# Designing a nanobody against hydroxymethylglutaryl-CoA reductase

The target is hydroxymethylglutaryl-CoA reductase from a Nitrospirota bacterium, possibly a single domain of it.

Target sequence: MKNIEAGFEFVLENSLAHATITRINKIELDSIEIPLSQIELRGESGSIKAESLNEEIPMPLDKGKAVNIVLSIAQLTGGEHSIKVSVATKEFGELNFQIKDTV

Starting nanobody, numbered sequentially along the chain: QVQLVESGGGLVQAGDSLRLACAASGITNDNVALGWFRQAPGKEREYIARIYLYDGSTYYADSVKGRYTISRDNAKNTAYLQMNSLKPEDTANYYCAALDIPLIGGRAVLILYWGQGTQVTVSS

Folding the sequences together gives this model.
């Protein structure tokens, strides 16, 4: 995870067979929910706003590929930060996970 | 490495119940779900259920909802799949899987570990 000019980003990489992200259910940064309007997914095929995702307009995440998840927020201070993520996928249903890392 | 040991498969008649178990070892982080896939002859592998060890949250595919229940025993790092009202179309090789999302080089990486499978055969 790292600060960028547009705000803050982390990466979700897929070593599974075929995954398709159809919705961002929730992202919490340090226990603060990030509005969907401030979340963008950047993949190999281009970028899509989280609020625009659905079954007809998904974000592909093929095996060996990654998606950058960009939060349009103020850059984070140095130190440890925690991100809780819930996403819907076509193949695996809801995926829930937490990332703890330093900036 | 995560290792998975499956048990409980077999031959049953329509309407019967079976309970599958999946014991996991080598779990080292909080982002682990244990789950079940099945593969019927000539079909692609189907994701059917999972449970997160962290909070117990569950998922069920529509094909099994209401008939299957997944549960956990965190002291044993084991997931159980209770299968009720079995039908001939439930005949498949049932694979336990662990979905792990470690942080590797600053990236959240989705990794899937597989068991060897256990056959469930439902005769009419």
């Amino acid at each position: 995870m790292k600060n960028i000019e547009a705000g803050f980003e982390f990466v979700l990489e897929n070593s599974l067979a075929h995954a398709t992200i159809t919705r961002i259910n929730k992202i919490e940064l340090d226990s603060i929910e990030i509005p969907l309007s401030q979340i963008e997914l950047r993949g190999e095929s281009g970028s899509i706003k989280a609020e625009s995702l659905n079954e007809e307009i998904p974000m592909p995440l093929d095996k060996g590929k990654a998606v950058n998840i960009v939060l349009s927020i103020a850059q984070l201070t140095g130190g440890e930060h925690s991100i809780k993520v819930s996403v819907a996928t076509k193949e695996f249903g809801e995926l829930n996970f937490q990332i703890k890392d330093t900036v | 490495q995560v290792q998975l040991v499956e048990s409980g498969g077999g031959l049953v008649q329509a309407g019967d119940s079976l309970r599958l178990a999946c014991a996991a070892s080598g779990i080292t982080n909080d982002n682990v779900a244990l789950g079940w896939f099945r593969q019927a002859p000539g079909k692609e592998r189907e994701y059917i259920a999972r449970i997160y060890l962290y909070d117990g949250s569950t998922y069920y595919a529509d094909s099994v909802k209401g008939r299957y229940t997944i549960s956990r025993d965190n002291a044993k790092n084991t997931a159980y799949l209770q299968m009720n009202s079995l039908k001939p179309e439930d005949t498949a090789n049932y694979y336990c899987a662990a979905l792990d999302i470690p942080l590797i080089g600053g990236r959240a990486v989705l990794i899937l570990y597989w068991g060897q499978g256990t056959q469930v055969t439902v005769s009419s």

Every structure here is computed rather than measured, so read each effect on binding as a prediction.

## Round 1: L53I

The binder's Leu53, in CDR2, has no stable contact with the target. In which direction does L53I push binding?

Prediction: Nowhere; it stays about level.

Ile53 is equally uninvolved, which probably explains the indifference. The starting design remains the incumbent, the design to beat.

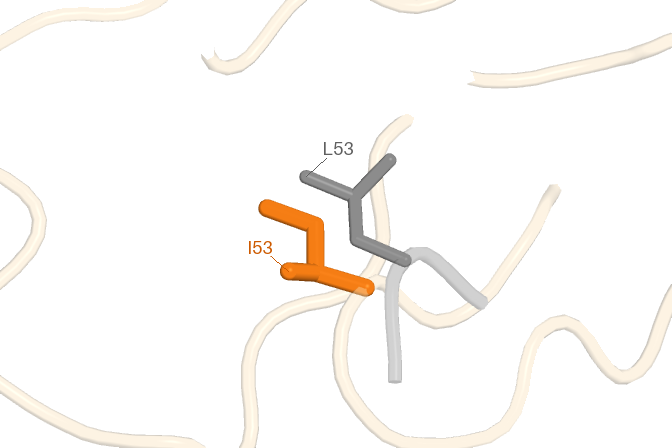
L53I, with no target residue near enough to draw; close-ups show old side chains in gray, new ones in orange and target residues in blue. Dashes in these pictures mark polar contacts in a single prediction; only those that persist from model to model count as bonds in the text.

## Round 2: I101M

The binder's Ile101, in CDR3, rests against the target's Phe97. Is the I101M variant's binding stronger or weaker?

Prediction: Weaker.

The model cannot place this variant reliably. Flexible methionine may brace the aromatic ring less well than branched isoleucine. The incumbent stays.

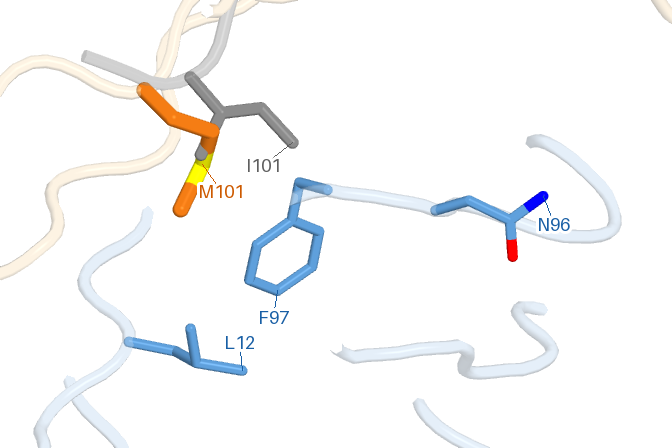
I101M beside target Leu12, Asn96 and Phe97.

## Round 3: L110P and I111Y

In CDR3, Leu110 touches the target's Leu12 and Leu16 and hydrogen-bonds through its backbone to Glu13 and Ser15. Ile111 only grazes Ser15 and Leu16. Are L110P and I111Y together affinity-enhancing, affinity-reducing or affinity-neutral?

Prediction: Affinity-enhancing.

Pro110 keeps the leucine contacts and a bond to Ser15 but, lacking an amide hydrogen, gives up the backbone pairing with Glu13 and Ser15. Tyr111 settles against Ser15, and the binder's Arg50 and Tyr52 gain bonds to the target backbone at Phe92 and Glu94, respectively. Proline may stiffen the loop usefully, though neither substitution can be credited alone. Both enter the incumbent.

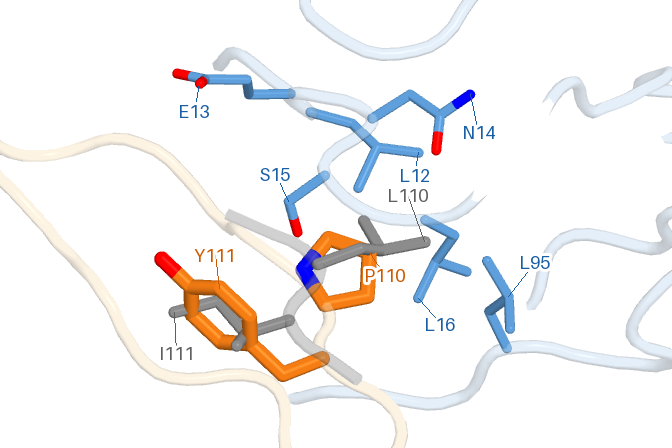
L110P and I111Y near target Leu12, Glu13, Ser15 and Leu16.

## Round 4: A108Y

Ala108, in CDR3, pairs its backbone with the target's Val11 and Glu13 and nestles against Leu12 and Phe97. Would swapping in A108Y be an upgrade for binding?

Prediction: No, a large downgrade.

No dependable complex emerges. Backbone pairing holds this residue close to the target, probably leaving too little room for a ring. Alanine stays.

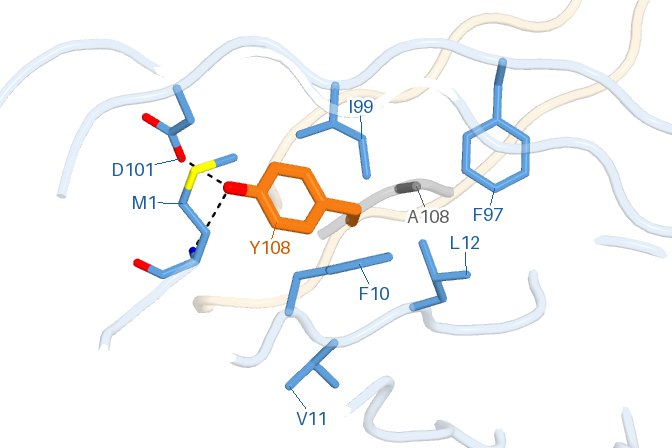
A108Y among target Val11, Leu12, Phe97 and Ile99.

## Round 5: I101L and Y111W

The binder's Ile101 leans on the target's Phe97, and its Tyr111 on Ser15. Which way does affinity move with I101L and Y111W?

Prediction: Steeply downward.

The binder's position becomes uncertain. As with methionine, position 101 may miss isoleucine's shape, but the bulkier tryptophan could equally be responsible. Neither is kept.

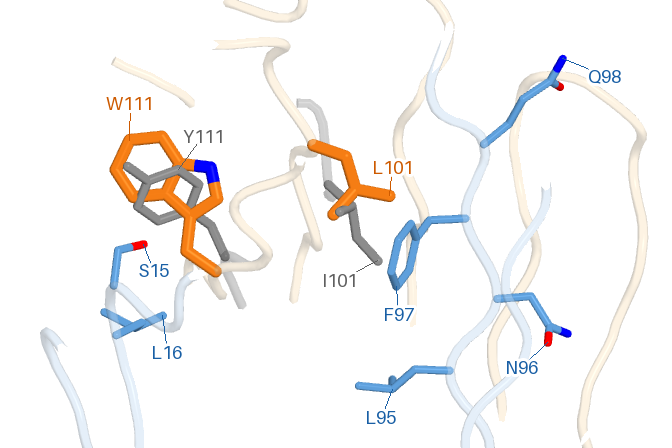
I101L and Y111W with target Ser15, Leu16, Leu95 and Phe97.

## Round 6: L103A

Leu103, in CDR3, lies against the target's Ile99. In which direction does L103A push binding?

Prediction: Upward.

Ala103 still reaches Ile99. The binder's Gly105 gains a backbone bond to the target's Met1, and Gly106 to Val11 and Asp101, although Asn31 in CDR1 lets go of Phe97 and Gln98. The smaller side chain seems to let the loop settle closer while preserving a nonpolar contact. L103A joins the incumbent.

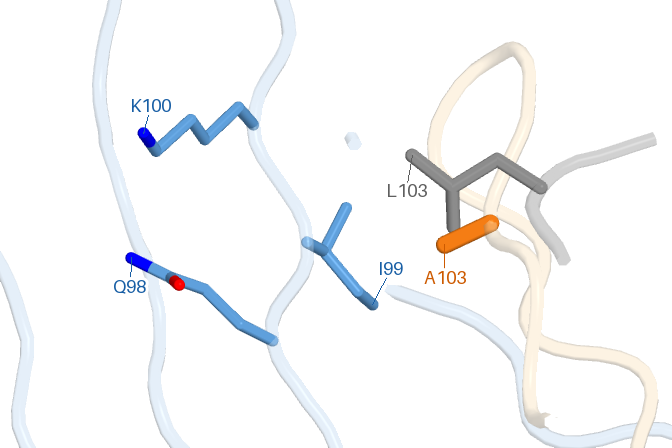
L103A beside target Gln98, Ile99 and Lys100.

## Round 7: Y54E and G105T

Tyr54, in CDR2, makes no lasting target contact, while Gly105, in CDR3, bonds to the backbone of the target's Met1. Is binding stronger or weaker with Y54E and G105T?

Prediction: Much weaker.

The model finds no convincing arrangement. Threonine may forbid a bend that glycine allows, or the added negative charge may be unwelcome; this round cannot separate the two. Both are dropped.

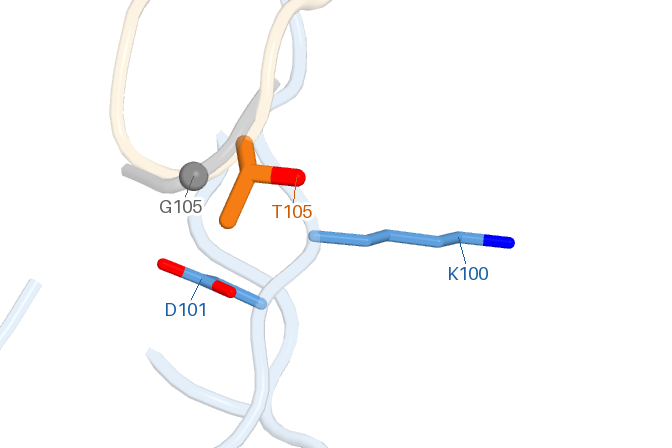
G105T near target Lys100 and Asp101.

## Round 8: L99M

The binder's Leu99, in CDR3, contacts the target's Leu95. Does L99M enhance affinity, reduce it or leave it alone?

Prediction: It reduces affinity greatly.

Met99 touches both Leu95 and Leu16, but the binder's framework residues Phe37 and Tyr47 lose the target's Phe92. The longer side chain may nudge the partners apart at that aromatic cluster. Leucine stays.

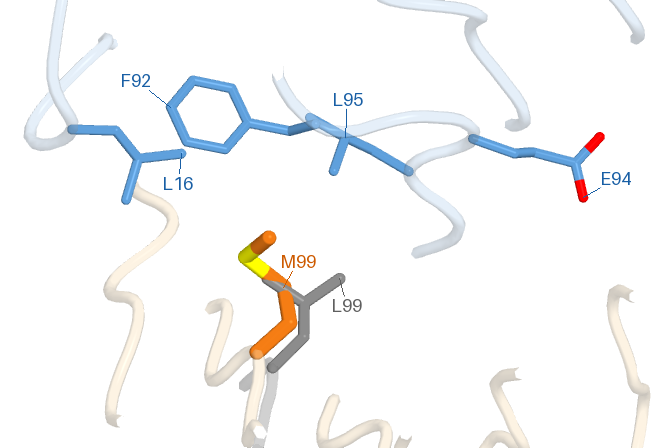
L99M among target Leu16, Phe92 and Leu95.

## Round 9: Y54S

The binder's Tyr54 still has no persistent partner on the target. Suppose Y54S goes in: is that an upgrade for binding?

Prediction: Yes, an upgrade.

Ser54 has no partner either, and the binder's Arg107 loses some packing against the target's Glu13. The contacts do not explain the gain. Y54S is carried into the incumbent.

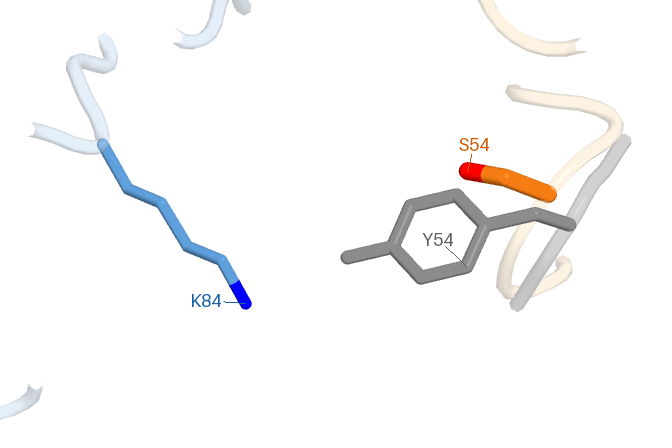
Y54S with target Lys84.

## Round 10: G106V and Y111W

In CDR3, Gly106 pairs with the backbone of the target's Val11, and Tyr111 now just brushes Ser15 and Leu16. Where does affinity go with G106V and Y111W?

Prediction: Far downward.

No trustworthy pose results. Branched valine could distort the backbone at 106, but tryptophan also featured in round 5, so the blame is unresolved. The incumbent holds.

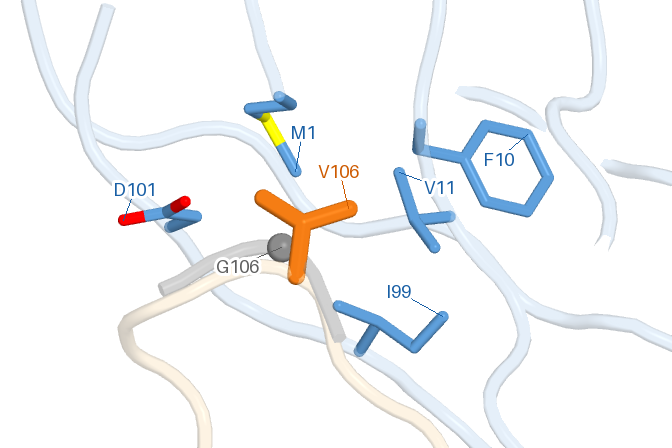
G106V near target Met1, Val11, Ile99 and Asp101.

## Round 11: A108L and P110I

The binder's Ala108 bonds to the backbone of the target's Val11 and Glu13 and touches Phe97. Pro110 bonds to Ser15 and touches Leu16. In which direction do A108L and P110I push binding?

Prediction: Sharply downward.

The model cannot settle on a complex. Crowding at 108 would echo round 4, though losing proline may also matter. Neither is adopted.

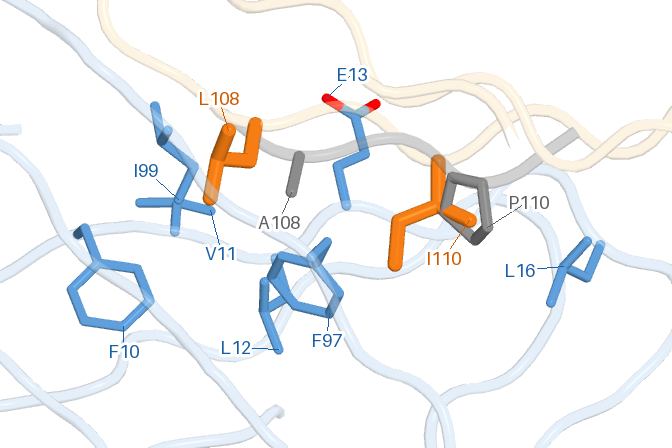
A108L and P110I with target Val11, Glu13, Leu16 and Phe97.

## Round 12: A103G

The methyl group of the binder's Ala103 meets the target's Ile99. Which word fits the A103G variant's binding, stronger or weaker?

Prediction: Weaker, by a wide margin.

The docking becomes unreliable. Glycine removes the side chain and loosens the backbone, so the benefit of shrinking this residue apparently ends at alanine, which stays.

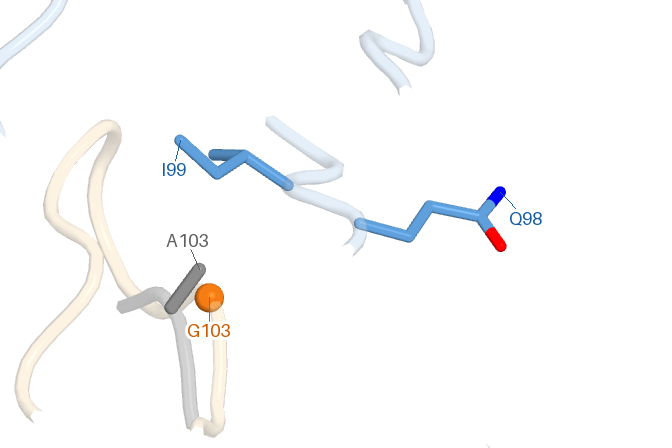
A103G beside target Gln98 and Ile99.

## Round 13: P110N

The binder's Pro110 sits against the target's Leu16, with a backbone bond to Ser15. Is P110N affinity-enhancing, affinity-reducing or affinity-neutral?

Prediction: Strongly affinity-reducing.

No binding mode is modeled with confidence. Asparagine puts a polar group beside a leucine and removes proline's rigidity, either of which could be costly. Proline is retained.

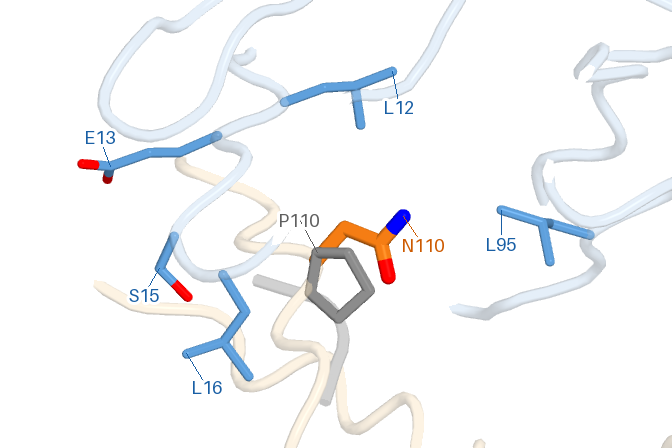
P110N among target Leu12, Ser15, Leu16 and Leu95.

## Round 14: G106S and P110I

The binder's Gly106 hydrogen-bonds to the target's Val11, while Pro110 engages Ser15 and Leu16. Would G106S with P110I be an upgrade for binding?

Prediction: No, a major downgrade.

Ser106 keeps Val11 and adds Met1 and Asp101. Ile110 touches Leu12, Leu16 and Leu95 and restores backbone pairing with Glu13 and Ser15. Elsewhere, however, the binder's Tyr47, Arg50 and Tyr59 lose contacts with Gly93, Phe92 and Glu94, respectively. A snugger CDR3 may come at the expense of that other patch. The incumbent stands.

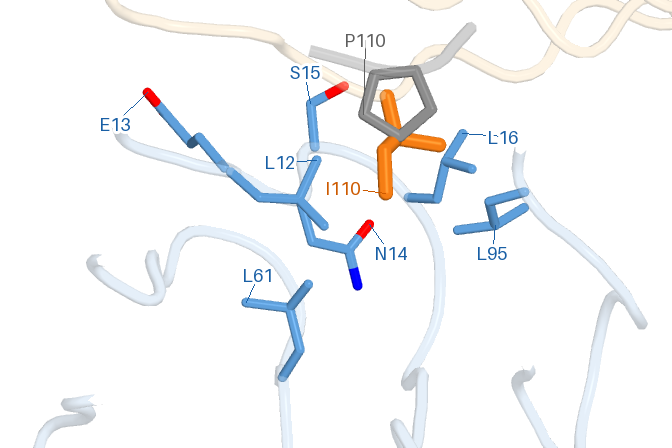
P110I with target Leu12, Glu13, Ser15, Leu16 and Leu95.

## Round 15: Y52H

Tyr52, in CDR2, hydrogen-bonds to the target backbone at Glu94 and Asn96 and lies against Asn96. Which way does affinity move with Y52H?

Prediction: A long way downward.

His52 only skims Asn96, and the hydrogen bonds vanish. Histidine is probably too short to reach where tyrosine's hydroxyl does. Tyrosine stays.

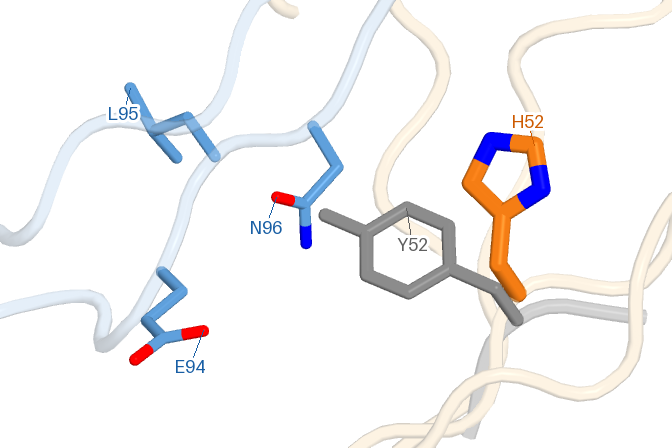
Y52H facing target Glu94, Leu95 and Asn96.

## Round 16: Y52D

The binder's Tyr52 again starts out bonded to the target's Glu94 and Asn96. In which direction does Y52D push binding?

Prediction: Steeply downward.

The model loses any clear placement. Aspartate is shorter still, has no ring and brings negative charge toward Glu94, all plausible penalties. The incumbent is unchanged.

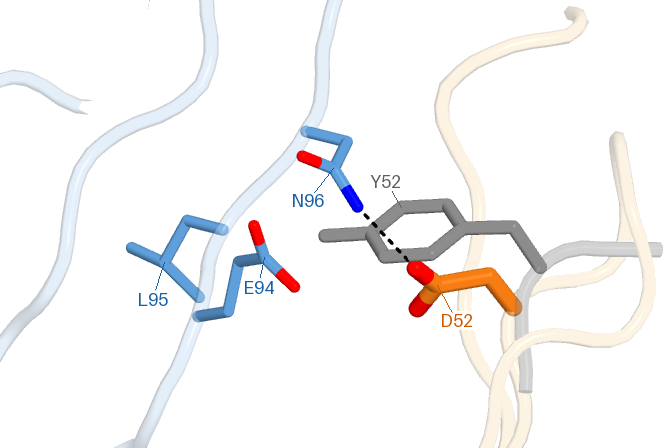
Y52D facing target Glu94, Leu95 and Asn96.

## Round 17: S57Y

Ser57, in CDR2, makes only glancing contact with the target's Asn96. Is the S57Y variant's binding stronger or weaker?

Prediction: Much weaker.

Tyr57 hydrogen-bonds to Glu94 and lies against Asn96, but the binder's Phe37 loses Phe92 and its Ile101 loses Leu95. The larger residue may tilt the binder off these hydrophobic contacts. Serine is kept.

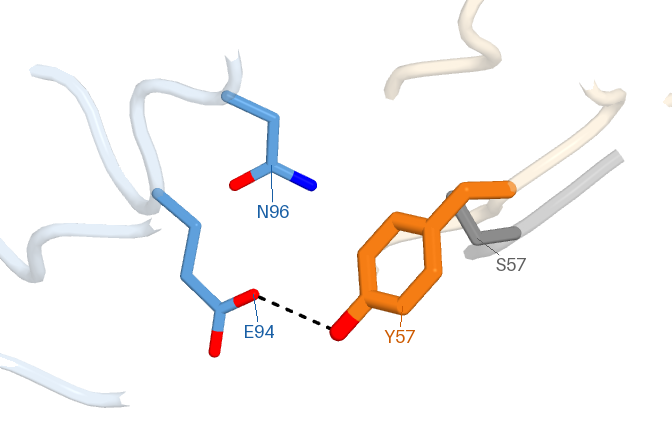
S57Y beside target Glu94 and Asn96.

## Round 18: G106F and A108L

The binder's Gly106 pairs with the target's Val11, and Ala108 with Val11 and Glu13 while touching Phe97. Do G106F and A108L together enhance affinity, reduce it or leave it alone?

Prediction: They reduce it greatly.

No credible complex forms in the model. Both add bulk where the backbones meet and probably obstruct their pairing, though the individual effects are unknown. Neither goes forward.

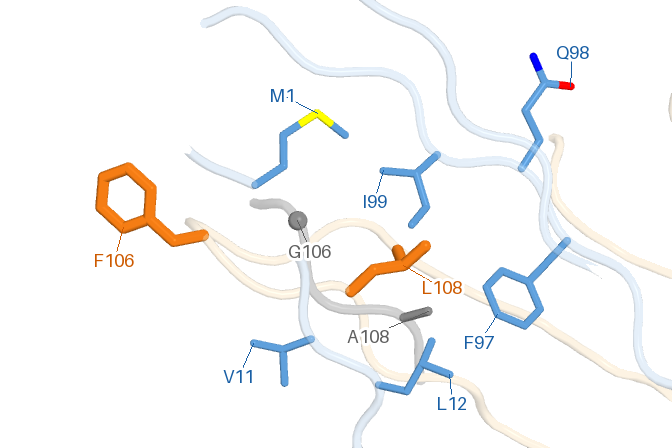
G106F and A108L among target Met1, Val11, Leu12, Phe97 and Ile99.

## Round 19: Y59E and V109M

Tyr59, in CDR2, rests on the target's Glu94 and hydrogen-bonds to Asn96. Val109, in CDR3, touches Glu13. Would Y59E with V109M be an upgrade for binding?

Prediction: No, a large downgrade.

Met109 still touches Glu13. Glu59 bonds to the backbone of Glu94 but loses Asn96 and sits near Glu94's own negative charge. Repulsion is a likely cause, though a cost from methionine cannot be excluded. The incumbent remains.

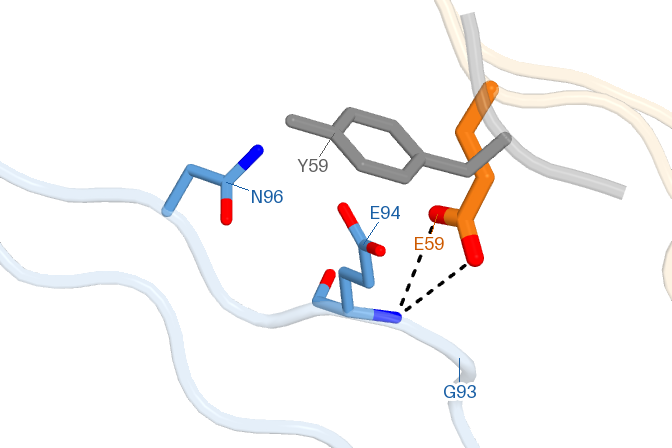
Y59E near target Gly93, Glu94 and Asn96.

## The final design

The best design overall is the incumbent from round 9, carrying Y54S, L103A, L110P and I111Y. Its interface is modeled with confidence, and it is predicted to bind far better than the start.

Final sequence: QVQLVESGGGLVQAGDSLRLACAASGITNDNVALGWFRQAPGKEREYIARIYLSDGSTYYADSVKGRYTISRDNAKNTAYLQMNSLKPEDTANYYCAALDIPAIGGRAVPYLYWGQGTQVTVSS

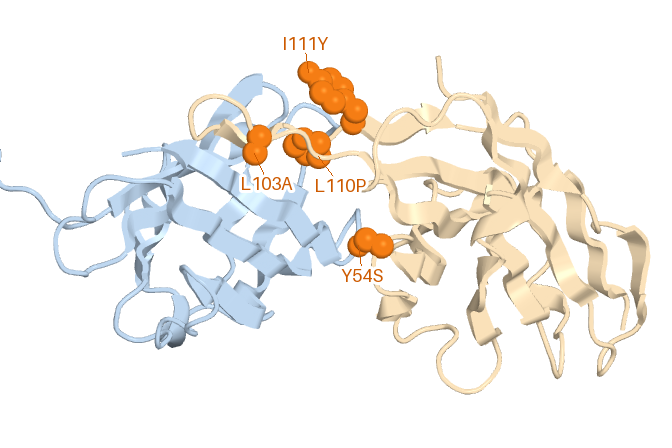
The final complex, with the target in pale blue, the binder in pale orange and side chains that differ from the start as orange spheres.

## What this target wants

The predictions favor a CDR3 that runs along the target's Val11 to Leu16. The binder's Gly106 and Ala108 supply backbone pairing, Arg107 forms a salt bridge with Glu13, and Pro110 meets Ser15 and Leu16, with Tyr111 alongside. Small residues are favored at 106 and 108, most directly at 108.

On the hydrophobic surface, they favor leucine at binder position 99 against the target's Leu95, isoleucine at 101 against Leu95 and Phe97, and alanine at 103 against Ile99.

Along the target's Phe92 to Asn96, they favor keeping the binder's Phe37 and Tyr47 on Phe92, with hydrogen bonds from Arg50, Tyr52 and Tyr59. Serine is preferred to tyrosine at both 54 and 57.

They disfavor bulk where the backbones pair, glycine at 103, asparagine at 110, shorter residues at 52 and, probably, acidic residues near the target's Glu94. Above all, be wary of new local contacts that loosen the hold on Phe92: each variant that makes that trade is predicted to bind much worse.